Scientist: The target is a GATA-type domain-containing protein from Cyanobacteriota, possibly just one domain of it: MLVILQNEQLLSTEKVCNGCLMANHGGTPRWQKGKLGCGQCLGKSGQNQPMIYQCQMGFHLVNIE

The starting binder is an antibody Fv with these heavy and light chains: VH: QVQLVQSGAEVKKPGSSVKVSCKASGGTLGRNKVSWVRQAPGQGLEWMGWIAPAAGITNYAQKFQGRVIITADESSNTAYMELNSLKSEDTAVYYCAKHELLYDPDNPDSFVVAPAIWGQGTMVTVSS VL: DIVLTQTPLSLPVSLGDQASISCRSSQSLLNIIGKDLFHWYLQKPGQSPKLLIYKVSNRFSGVPDRFSGSGSGTDFTLKISRVEAEDLGVYFCSQESIYDTYTFGAGTKLELK

The two are predicted to dock like this:
Amino acid sequence: MLVILQNEQLLSTEKVCNGCLMANHGGTPRWQKGKLGCGQCLGKSGQNQPMIYQCQMGFHLVNIE
Amino acid sequence: QVQLVQSGAEVKKPGSSVKVSCKASGGTLGRNKVSWVRQAPGQGLEWMGWIAPAAGITNYAQKFQGRVIITADESSNTAYMELNSLKSEDTAVYYCAKHELLYDPDNPDSFVVAPAIWGQGTMVTVSS
Amino acid sequence: DIVLTQTPLSLPVSLGDQASISCRSSQSLLNIIGKDLFHWYLQKPGQSPKLLIYKVSNRFSGVPDRFSGSGSGTDFTLKISRVEAEDLGVYFCSQESIYDTYTFGAGTKLELK
């Protein structure tokens, strides 16, 4: 599940993706196993660091399983 | 082209508040983030925070947390920055800046989102 | 928080000179997320800042090719191959954090001798 990373807090994507033309029809990120179709992967620097993604609106996203 | 037009200069007393407006013309604020950045006389740029107007999500610099309130009104295509408990150190020009999606020309799948369209600035003077 | 240190703070030039401005970041975003989210802005006298270079080396729309940006990790450079009068002003580097916050350098004033 993708969530917004902001100020060391995790926020729901609902308010962003509900109005986003790049999102799934249901207002969720276009996410399939490590690929963000509505944005890009930024990367990580180490094995214990979360993978960080960025949507085209500029929000930083992390996957929580 | 979108332009950002800010409200006029203000003179305030210490302890009061100021609310600066930033209206988009020739387009809309849309879903793009709008940052507020200030510049004290003779000083550098200081990022204060941003709002994503459609989502109503804000992010504030720690220095201004608790004193700054950034809002937006989609119907008027306007963002606002309110700074409370003003001190003389808050004397500065206050800018709004709209973020833009900027593609890497050598790698079209790569992009950044950065403040790119700036308002003209609003001078706020805090004096006794 | 990211701290950006610009050198020099003041750069006196003659028109036609080459100019070089450095910015050092306290944090390598390249080592954290594999990308540099680093930009340059120019503030001409009496004007608002304008985006000059984005993503280290890409010129923003309307920026002449005498401007070039380079660097990676913690060390970034802006070069002007031949300074013109319209290039005078204060140059700021900027970097985005992984928490979607922004930092600016203190600025480098490019001015005539």
């Amino acid at each position: 599940m993708l969530v917004i990373l902001q100020n060391e807090q995790l926020l729901s994507t609902e308010k962003v993706c509900n109005g986003c033309l790049m999102a799934n029809h249901g207002g969720t990120p276009r996410w399939q196993k490590g690929k963000l179709g509505c944005g890009q992967c930024l990367g990580k620097s180490g094995q214990n660091q979360p993978m960080i993604y960025q949507c085209q609106m500029g929000f930083h996203l992390v996957n929580i399983e | 082209q979108v332009q950002l037009v800010q409200s006029g200069a203000e003179v305030k007393k210490p302890g009061s508040s100021v609310k600066v407006s930033c209206k988009a013309s020739g387009g809309t604020l849309g879903r793009n983030k709008v940052s507020w950045v200030r510049q004290a006389p003779g000083q550098g740029l200081e990022w204060m925070g941003w709002i994503a107007p459609a989502a109503g999500i804000t992010n504030y610099a720690q220095k201004f947390q608790g004193r700054v309130i950034i809002t937006a009104d989609e119907s008027s295509n306007t963002a606002y920055m309110e700074l409370n408990s003003l001190k003389s150190e808050d004397t500065a020009v206050y800018y709004c800046a709209k973020h833009e999606l900027l593609y890497d020309p050598d790698n079209p799948d790569s992009f950044v989102v950065a403040p790119a369209i700036w308002g003209q600035g609003t001078m706020v003077t805090v004096s006794s | 928080d990211i701290v950006l240190t610009q050198t020099p703070l003041s750069l006196p030039v003659s028109l036609g000179d080459q100019a070089s401005i450095s910015c050092r970041s306290s944090q390598s975003l390249l080592n954290i997320i594999g990308k540099d989210l680093f930009h340059w802005y120019l503030q001409k006298p009496g004007q608002s800042p304008k985006l000059l270079i984005y993503k280290v080396s890409n010129r923003f729309s309307g920026v002449p090719d005498r401007f070039s940006g380079s660097g990676s990790g913690t060390d970034f450079t802006l070069k002007i191959s031949r300074v013109e009068a319209e290039d005078l002003g204060v140059y700021f580097c900027s970097q985005e954090s992984i928490y979607d916050t922004y930092t600016f350098g203190a600025g480098t004033k490019l001015e005539l001798k």

Which part of the target are we looking at?

Colleague: The site includes strand residues I4 to Q6, Q40, L42, G43, I52, Q54, C55 and G58 to H60, helical K15 and V16, and loop residues such as N7, N18, G19, S45, Q56 and M57. Numbering is sequential along each chain, with no antibody scheme. All structures and binding effects are model predictions, so experiments might show something different.

Scientist: The starting design is the current lead. What about F to V at heavy position 111, with E to S at light position 96 and D to R at light position 100?

Colleague: The starting design has no reliable placement on the target, so I can't say what the old residues touch. This mutant is expected to hurt binding. It has no reliable placement either, leaving the cause open.

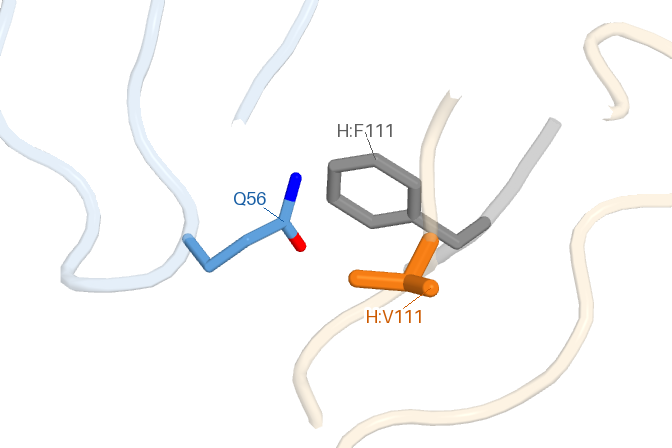
F to V at heavy position 111 with target Q56, the old binder laid onto the new pose; close-ups show old side chains gray, new ones orange and target residues blue. In every panel, a dashed line is a polar contact in that particular model; some don't hold up in repeat predictions, and the text doesn't count them.

Scientist: And T to S at light position 101, in CDR-L3?

Colleague: Threonine's partners are unknown. Removing its methyl group is expected to make little difference, and the pose stays uncertain.

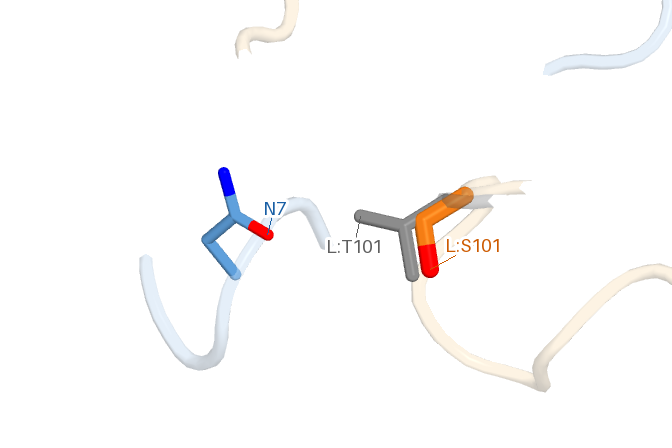
T to S at light position 101, with target N7.

Scientist: Suppose we combine F to I at heavy position 111, N to E at light position 31 and I to Y at light position 33.

Colleague: Again, the old contacts can't be assigned. The combination is expected to hurt, with no dependable interface to explain why.

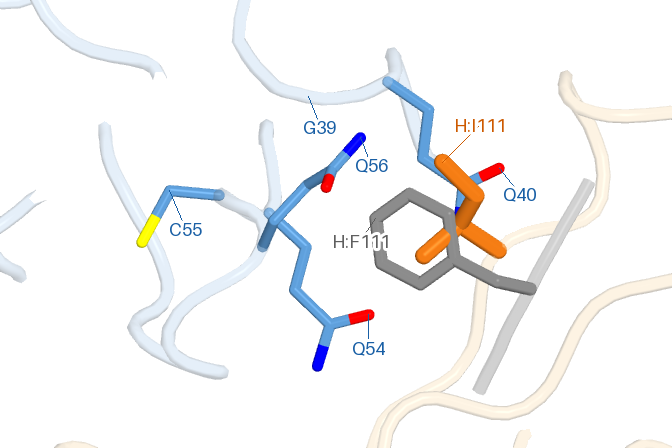
F to I at heavy position 111, with target G39, Q40 and Q54 to Q56.

Scientist: How about N to Y at heavy position 59 and F to N at heavy position 111?

Colleague: Neither old residue has known partners. Predicted binding suffers, and the pose remains unsettled. Each mutant losing heavy F111 has fallen behind, but always with other replacements present.

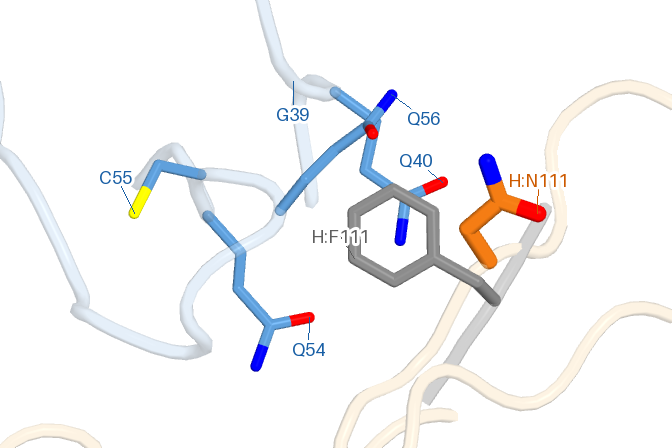
F to N at heavy position 111, with target G39, Q40 and Q54 to Q56.

Scientist: What of K to N at heavy position 33, with I to Y at light position 33 and G to Y at light position 34?

Colleague: These sit in the two CDR1 loops, their contacts undefined. Together they are expected to hurt, and the added aromatic rings bring no credible pose.

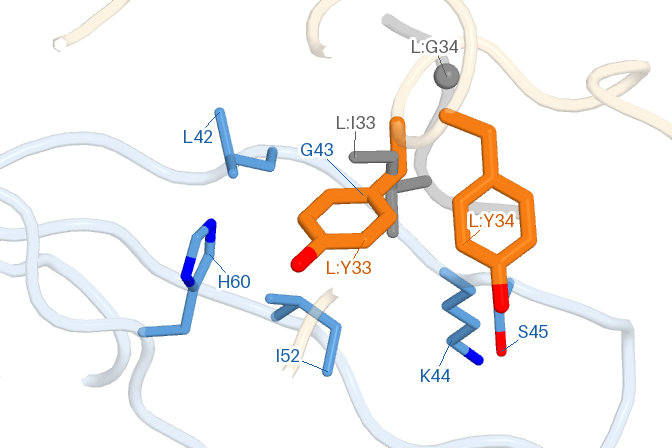
I to Y at light position 33 and G to Y at light position 34, with target L42 to S45, I52 and H60.

Scientist: And Y to E at heavy position 103?

Colleague: This CDR-H3 tyrosine has no assignable contacts. Trading its ring for a negative charge is expected to be about neutral, with placement still unresolved. We keep the starting design.

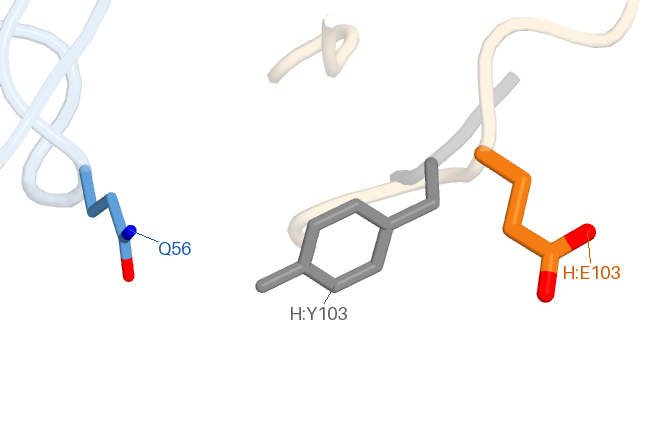
Y to E at heavy position 103, with target Q56.

Scientist: What happens with N to R at heavy position 32 and A to Y at heavy position 52?

Colleague: The old residues, in CDR-H1 and CDR-H2, have no established partners. The pair is expected to help greatly and becomes the current lead, with a well-defined pose. Heavy R32 hydrogen-bonds to the backbone of target Q56, while heavy Y52 lies against target V16, M57 and F59. The ring probably covers a hydrophobic patch that alanine is too small to fill, and arginine offers a long-reaching hydrogen-bond donor. Their shares of the gain can't be separated here.

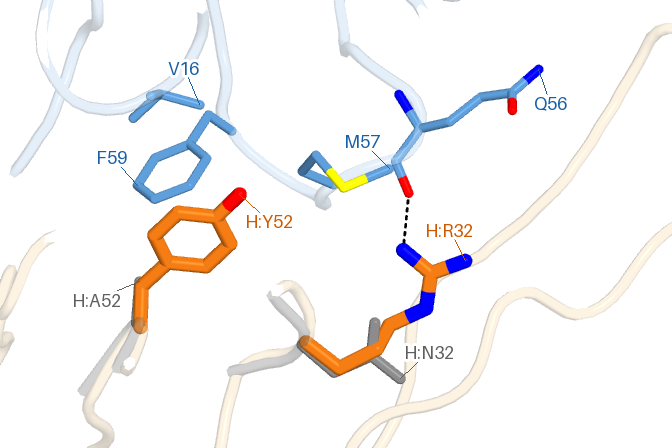
A to Y at heavy position 52 and N to R at heavy position 32, with target V16, Q56, M57 and F59.

Scientist: On that background, what about N to R at heavy position 59?

Colleague: The asparagine rests against target Q6 and hydrogen-bonds to N7. Arginine is expected to hurt. It touches both but lacks the hydrogen bond, and heavy W50 loses contact with target Q6. The longer side chain may fit this polar edge poorly.

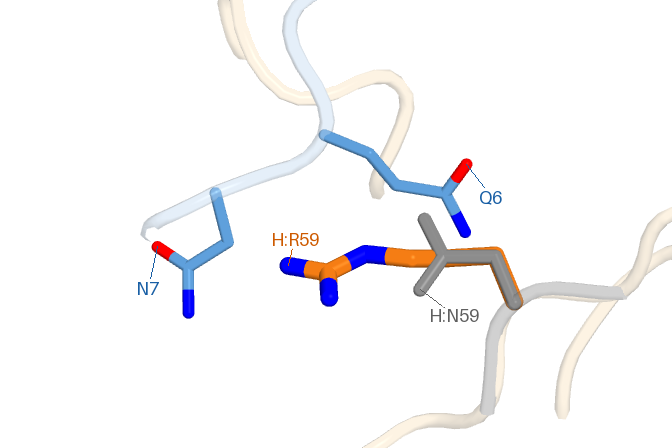
N to R at heavy position 59, with target Q6 and N7.

Scientist: And N to Y at heavy position 59, together with F to M at heavy position 111?

Colleague: Besides those asparagine contacts, this involves heavy F111, which spreads across target G39, Q40, Q54, C55 and Q56, its backbone hydrogen-bonding to Q40. The mutant is expected to hurt badly, and the pose becomes unreliable. Flexible methionine may be a poor substitute for a flat ring, or tyrosine may crowd position 59.

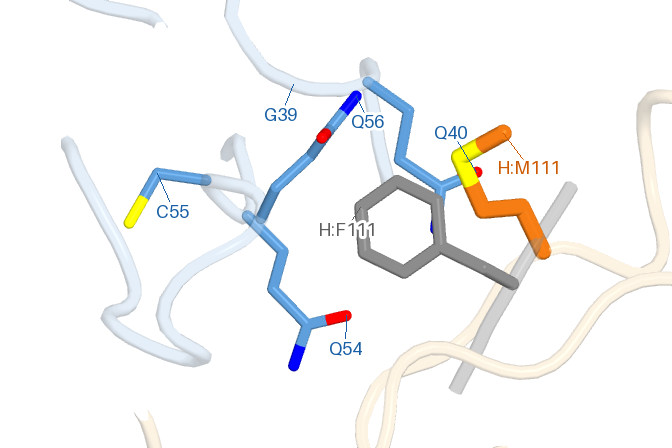
F to M at heavy position 111, with target G39, Q40 and Q54 to Q56.

Scientist: Consider R to N at heavy position 31, I to L at light position 33 and D to P at light position 100.

Colleague: Heavy R31 hydrogen-bonds to the backbone of target V16 and N18 and touches G19. Light I33 meets target L42, and light D100 meets target H60. Predicted binding drops sharply, and no trustworthy pose remains. Asparagine may lack arginine's reach, and proline may distort CDR-L3, but no single replacement can be blamed.

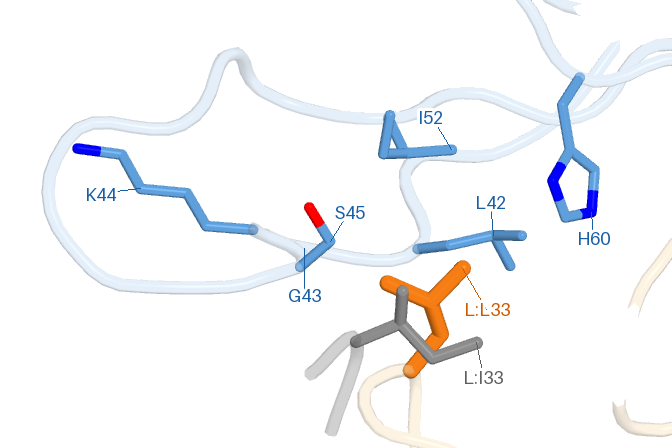
I to L at light position 33, with target L42 to S45, I52 and H60.

Scientist: What about D to Y at light position 100 alone?

Colleague: The aspartate sits against target H60. This replacement is expected to hurt severely, and the binder loses its defined placement. A bulky, rigid ring may simply not fit there.

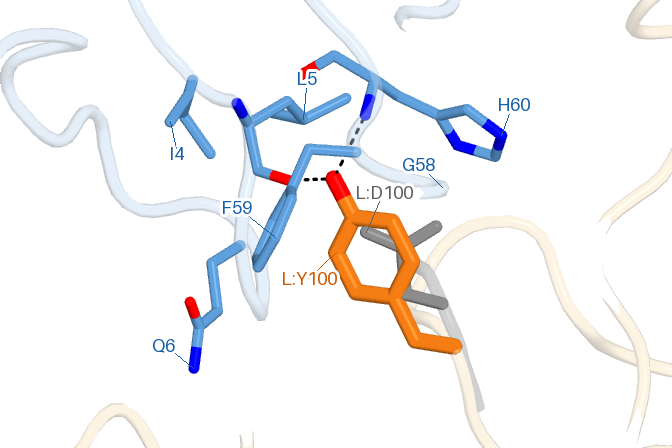
D to Y at light position 100, with target I4 to Q6 and G58 to H60.

Scientist: And L to A at heavy position 101?

Colleague: This CDR-H3 leucine leans on target Q56. Shortening it is expected to hurt. Alanine only grazes Q56, and although heavy S110 gains a hydrogen bond to target Q40 and heavy V113 reaches target Q54, these apparently don't make up for the lost cover.

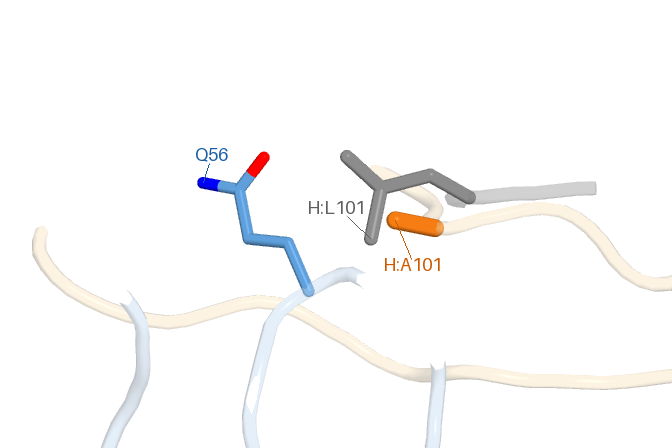
L to A at heavy position 101, with target Q56.

Scientist: How does Y to L at heavy position 52 fare?

Colleague: The tyrosine covers target V16, M57 and F59. Leucine is expected to hurt a great deal, leaving the pose uncertain even with heavy R32 present. Hydrophobicity alone seems insufficient, so the patch probably needs tyrosine's reach and flat face.

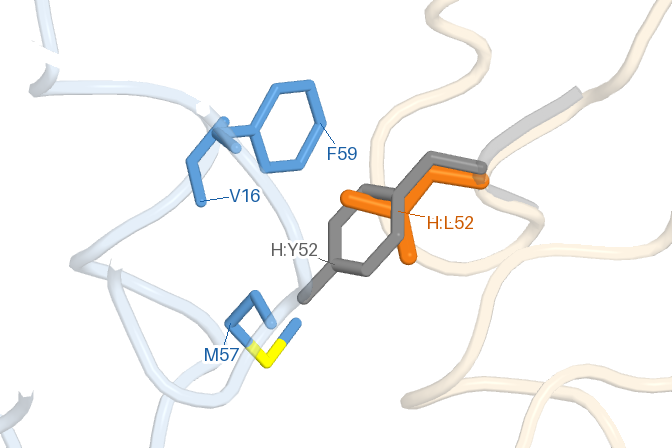
Y to L at heavy position 52, with target V16, M57 and F59.

Scientist: Take K to F at heavy position 33 with I to H at light position 98.

Colleague: Heavy K33 hydrogen-bonds to the backbone of target G58 and lies along F59. Light I98 touches target I52, and its backbone hydrogen-bonds to H60. A large loss in binding is predicted, with no convincing pose. Phenylalanine's side chain can't donate lysine's hydrogen bond, and histidine is more polar than isoleucine, so either could contribute.

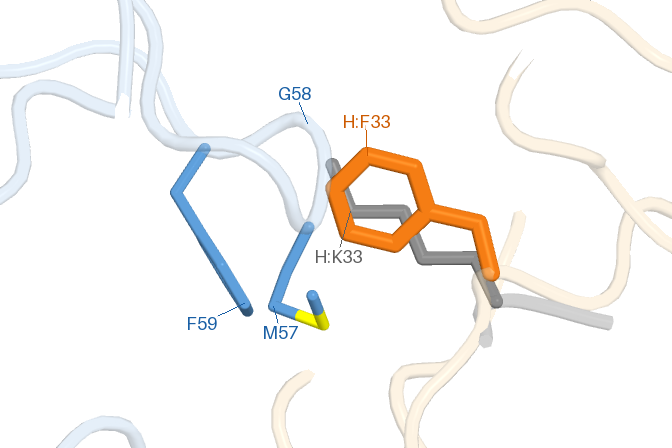
K to F at heavy position 33, with target M57, G58 and F59.

Scientist: What about L to F at heavy position 101, P to Y at heavy position 105 and D to Q at light position 100?

Colleague: The leucine touches target Q56, the proline has no lasting target contact, and the aspartate touches target H60. This mutant is expected to help and becomes the current lead.

Heavy F101 still meets target Q56, and heavy Y105 makes no consistent contact. Light Q100 hydrogen-bonds to the backbone of target L5 and rests against F59 and H60. Elsewhere, heavy R32 gains target M57, light E96 gains target H60, and light I32 loses target S45. Glutamine's slender, hydrogen-donating side chain is a plausible source of the gain, though it isn't isolated.

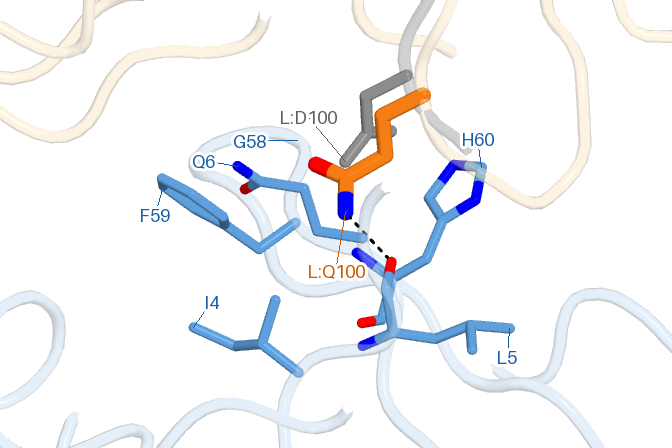
D to Q at light position 100, with target I4 to Q6 and G58 to H60.

Scientist: And going back, F to L at heavy position 101?

Colleague: The phenylalanine lies against target Q56. Restoring leucine is expected to help, so this is now the current lead. Leucine keeps that contact, light I33 picks up target K44 and S45, and heavy R32 loses target M57. Perhaps leucine covers Q56 adequately while letting the Fv settle better. The previous gain therefore seems to come from light Q100, heavy Y105 or both.

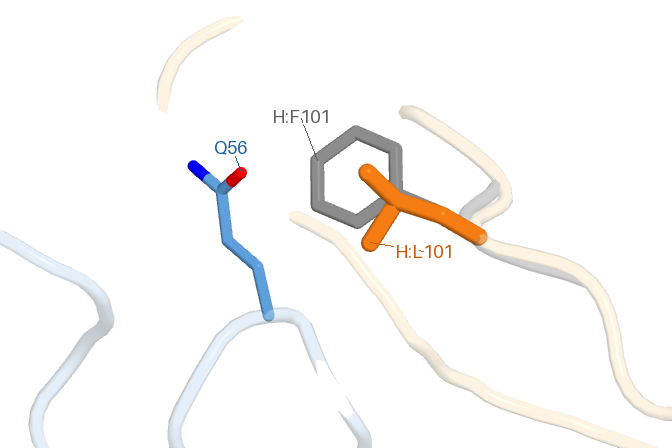
F to L at heavy position 101, with target Q56.

Scientist: Suppose the heavy chain takes R to K at position 31, N to A at position 59 and Y to F at position 103.

Colleague: Arginine bonds to the backbone of target V16 and N18 and touches G19, asparagine meets target Q6, and tyrosine brushes target Q56. The set is expected to hurt. Heavy K31 bonds to the target G19 backbone instead, heavy A59 hardly reaches target Q6 and N7, and heavy F103 still only brushes target Q56. Light I33 also loses target K44. Lysine may not bridge the backbone as arginine's forked tip does, but alanine's reduced contact could matter too.

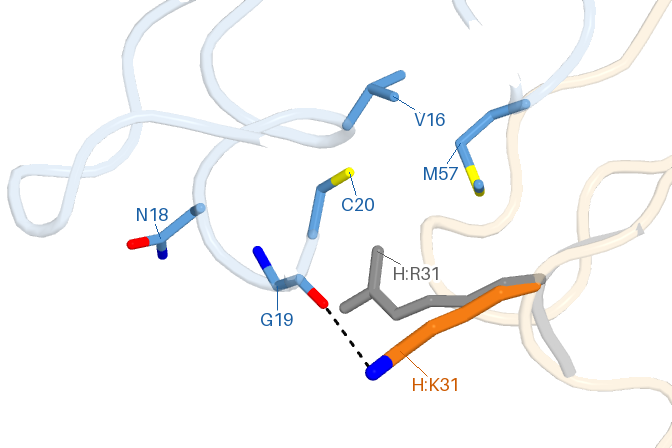
R to K at heavy position 31, with target V16, N18 to C20 and M57.

Scientist: And L to F at heavy position 101, with F to L at light position 60?

Colleague: Heavy L101 touches target Q56, while light F60, in CDR-L2, has no persistent target contact. The pair is expected to leave binding about unchanged, so the current lead stays. Heavy F101 keeps target Q56, light L60 makes no regular contact, heavy R32 regains target M57, and light I33 loses target I52. These contacts don't explain why phenylalanine shows no net cost this time.

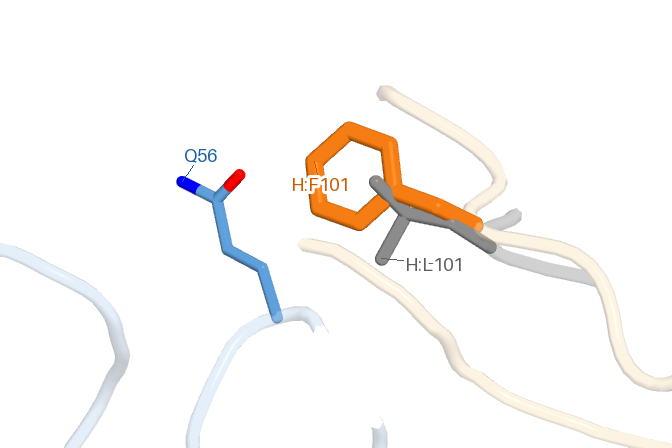
L to F at heavy position 101, with target Q56.

Scientist: Which design comes out best overall?

Colleague: It carries N to R at heavy position 32, A to Y at heavy position 52, P to Y at heavy position 105 and D to Q at light position 100. It has a confidently modelled interface and is predicted to bind far better than the start: VH: QVQLVQSGAEVKKPGSSVKVSCKASGGTLGRRKVSWVRQAPGQGLEWMGWIYPAAGITNYAQKFQGRVIITADESSNTAYMELNSLKSEDTAVYYCAKHELLYDYDNPDSFVVAPAIWGQGTMVTVSS VL: DIVLTQTPLSLPVSLGDQASISCRSSQSLLNIIGKDLFHWYLQKPGQSPKLLIYKVSNRFSGVPDRFSGSGSGTDFTLKISRVEAEDLGVYFCSQESIYQTYTFGAGTKLELK

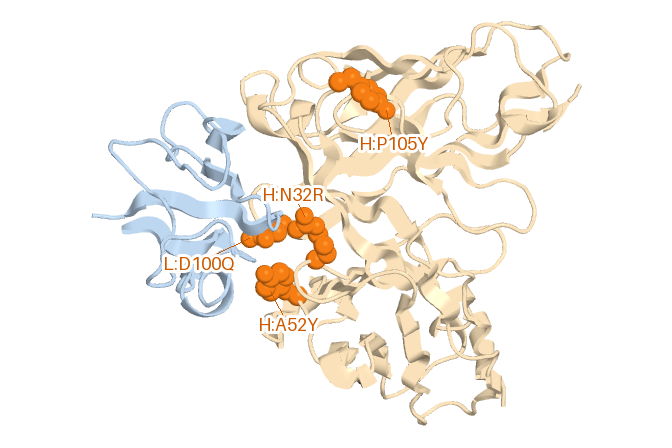
The whole final complex, with the target pale blue, the binder pale orange and side chains that differ from the start as orange spheres.

Scientist: So what does this target want from a binder?

Colleague: The predictions favor tyrosine at heavy position 52 over target V16, M57 and F59, and leucine at heavy position 101 against target Q56. They also favor long hydrogen-bond donors reaching the target's backbone: heavy R31 to V16 and N18, heavy R32 to Q56, heavy K33 to G58, and light Q100 to L5. Heavy F111 supplies a broad ring around target Q40 and Q54 to Q56, and light I33 supplies a nonpolar side chain along target L42 to S45 and I52. Support for those donors, F111 and I33 comes from contacts and combined replacements, so it is less direct.

The predictions argue against leucine at heavy position 52, alanine at heavy position 101, tyrosine at light position 100, and arginine in place of the compact, polar heavy N59 beside target Q6.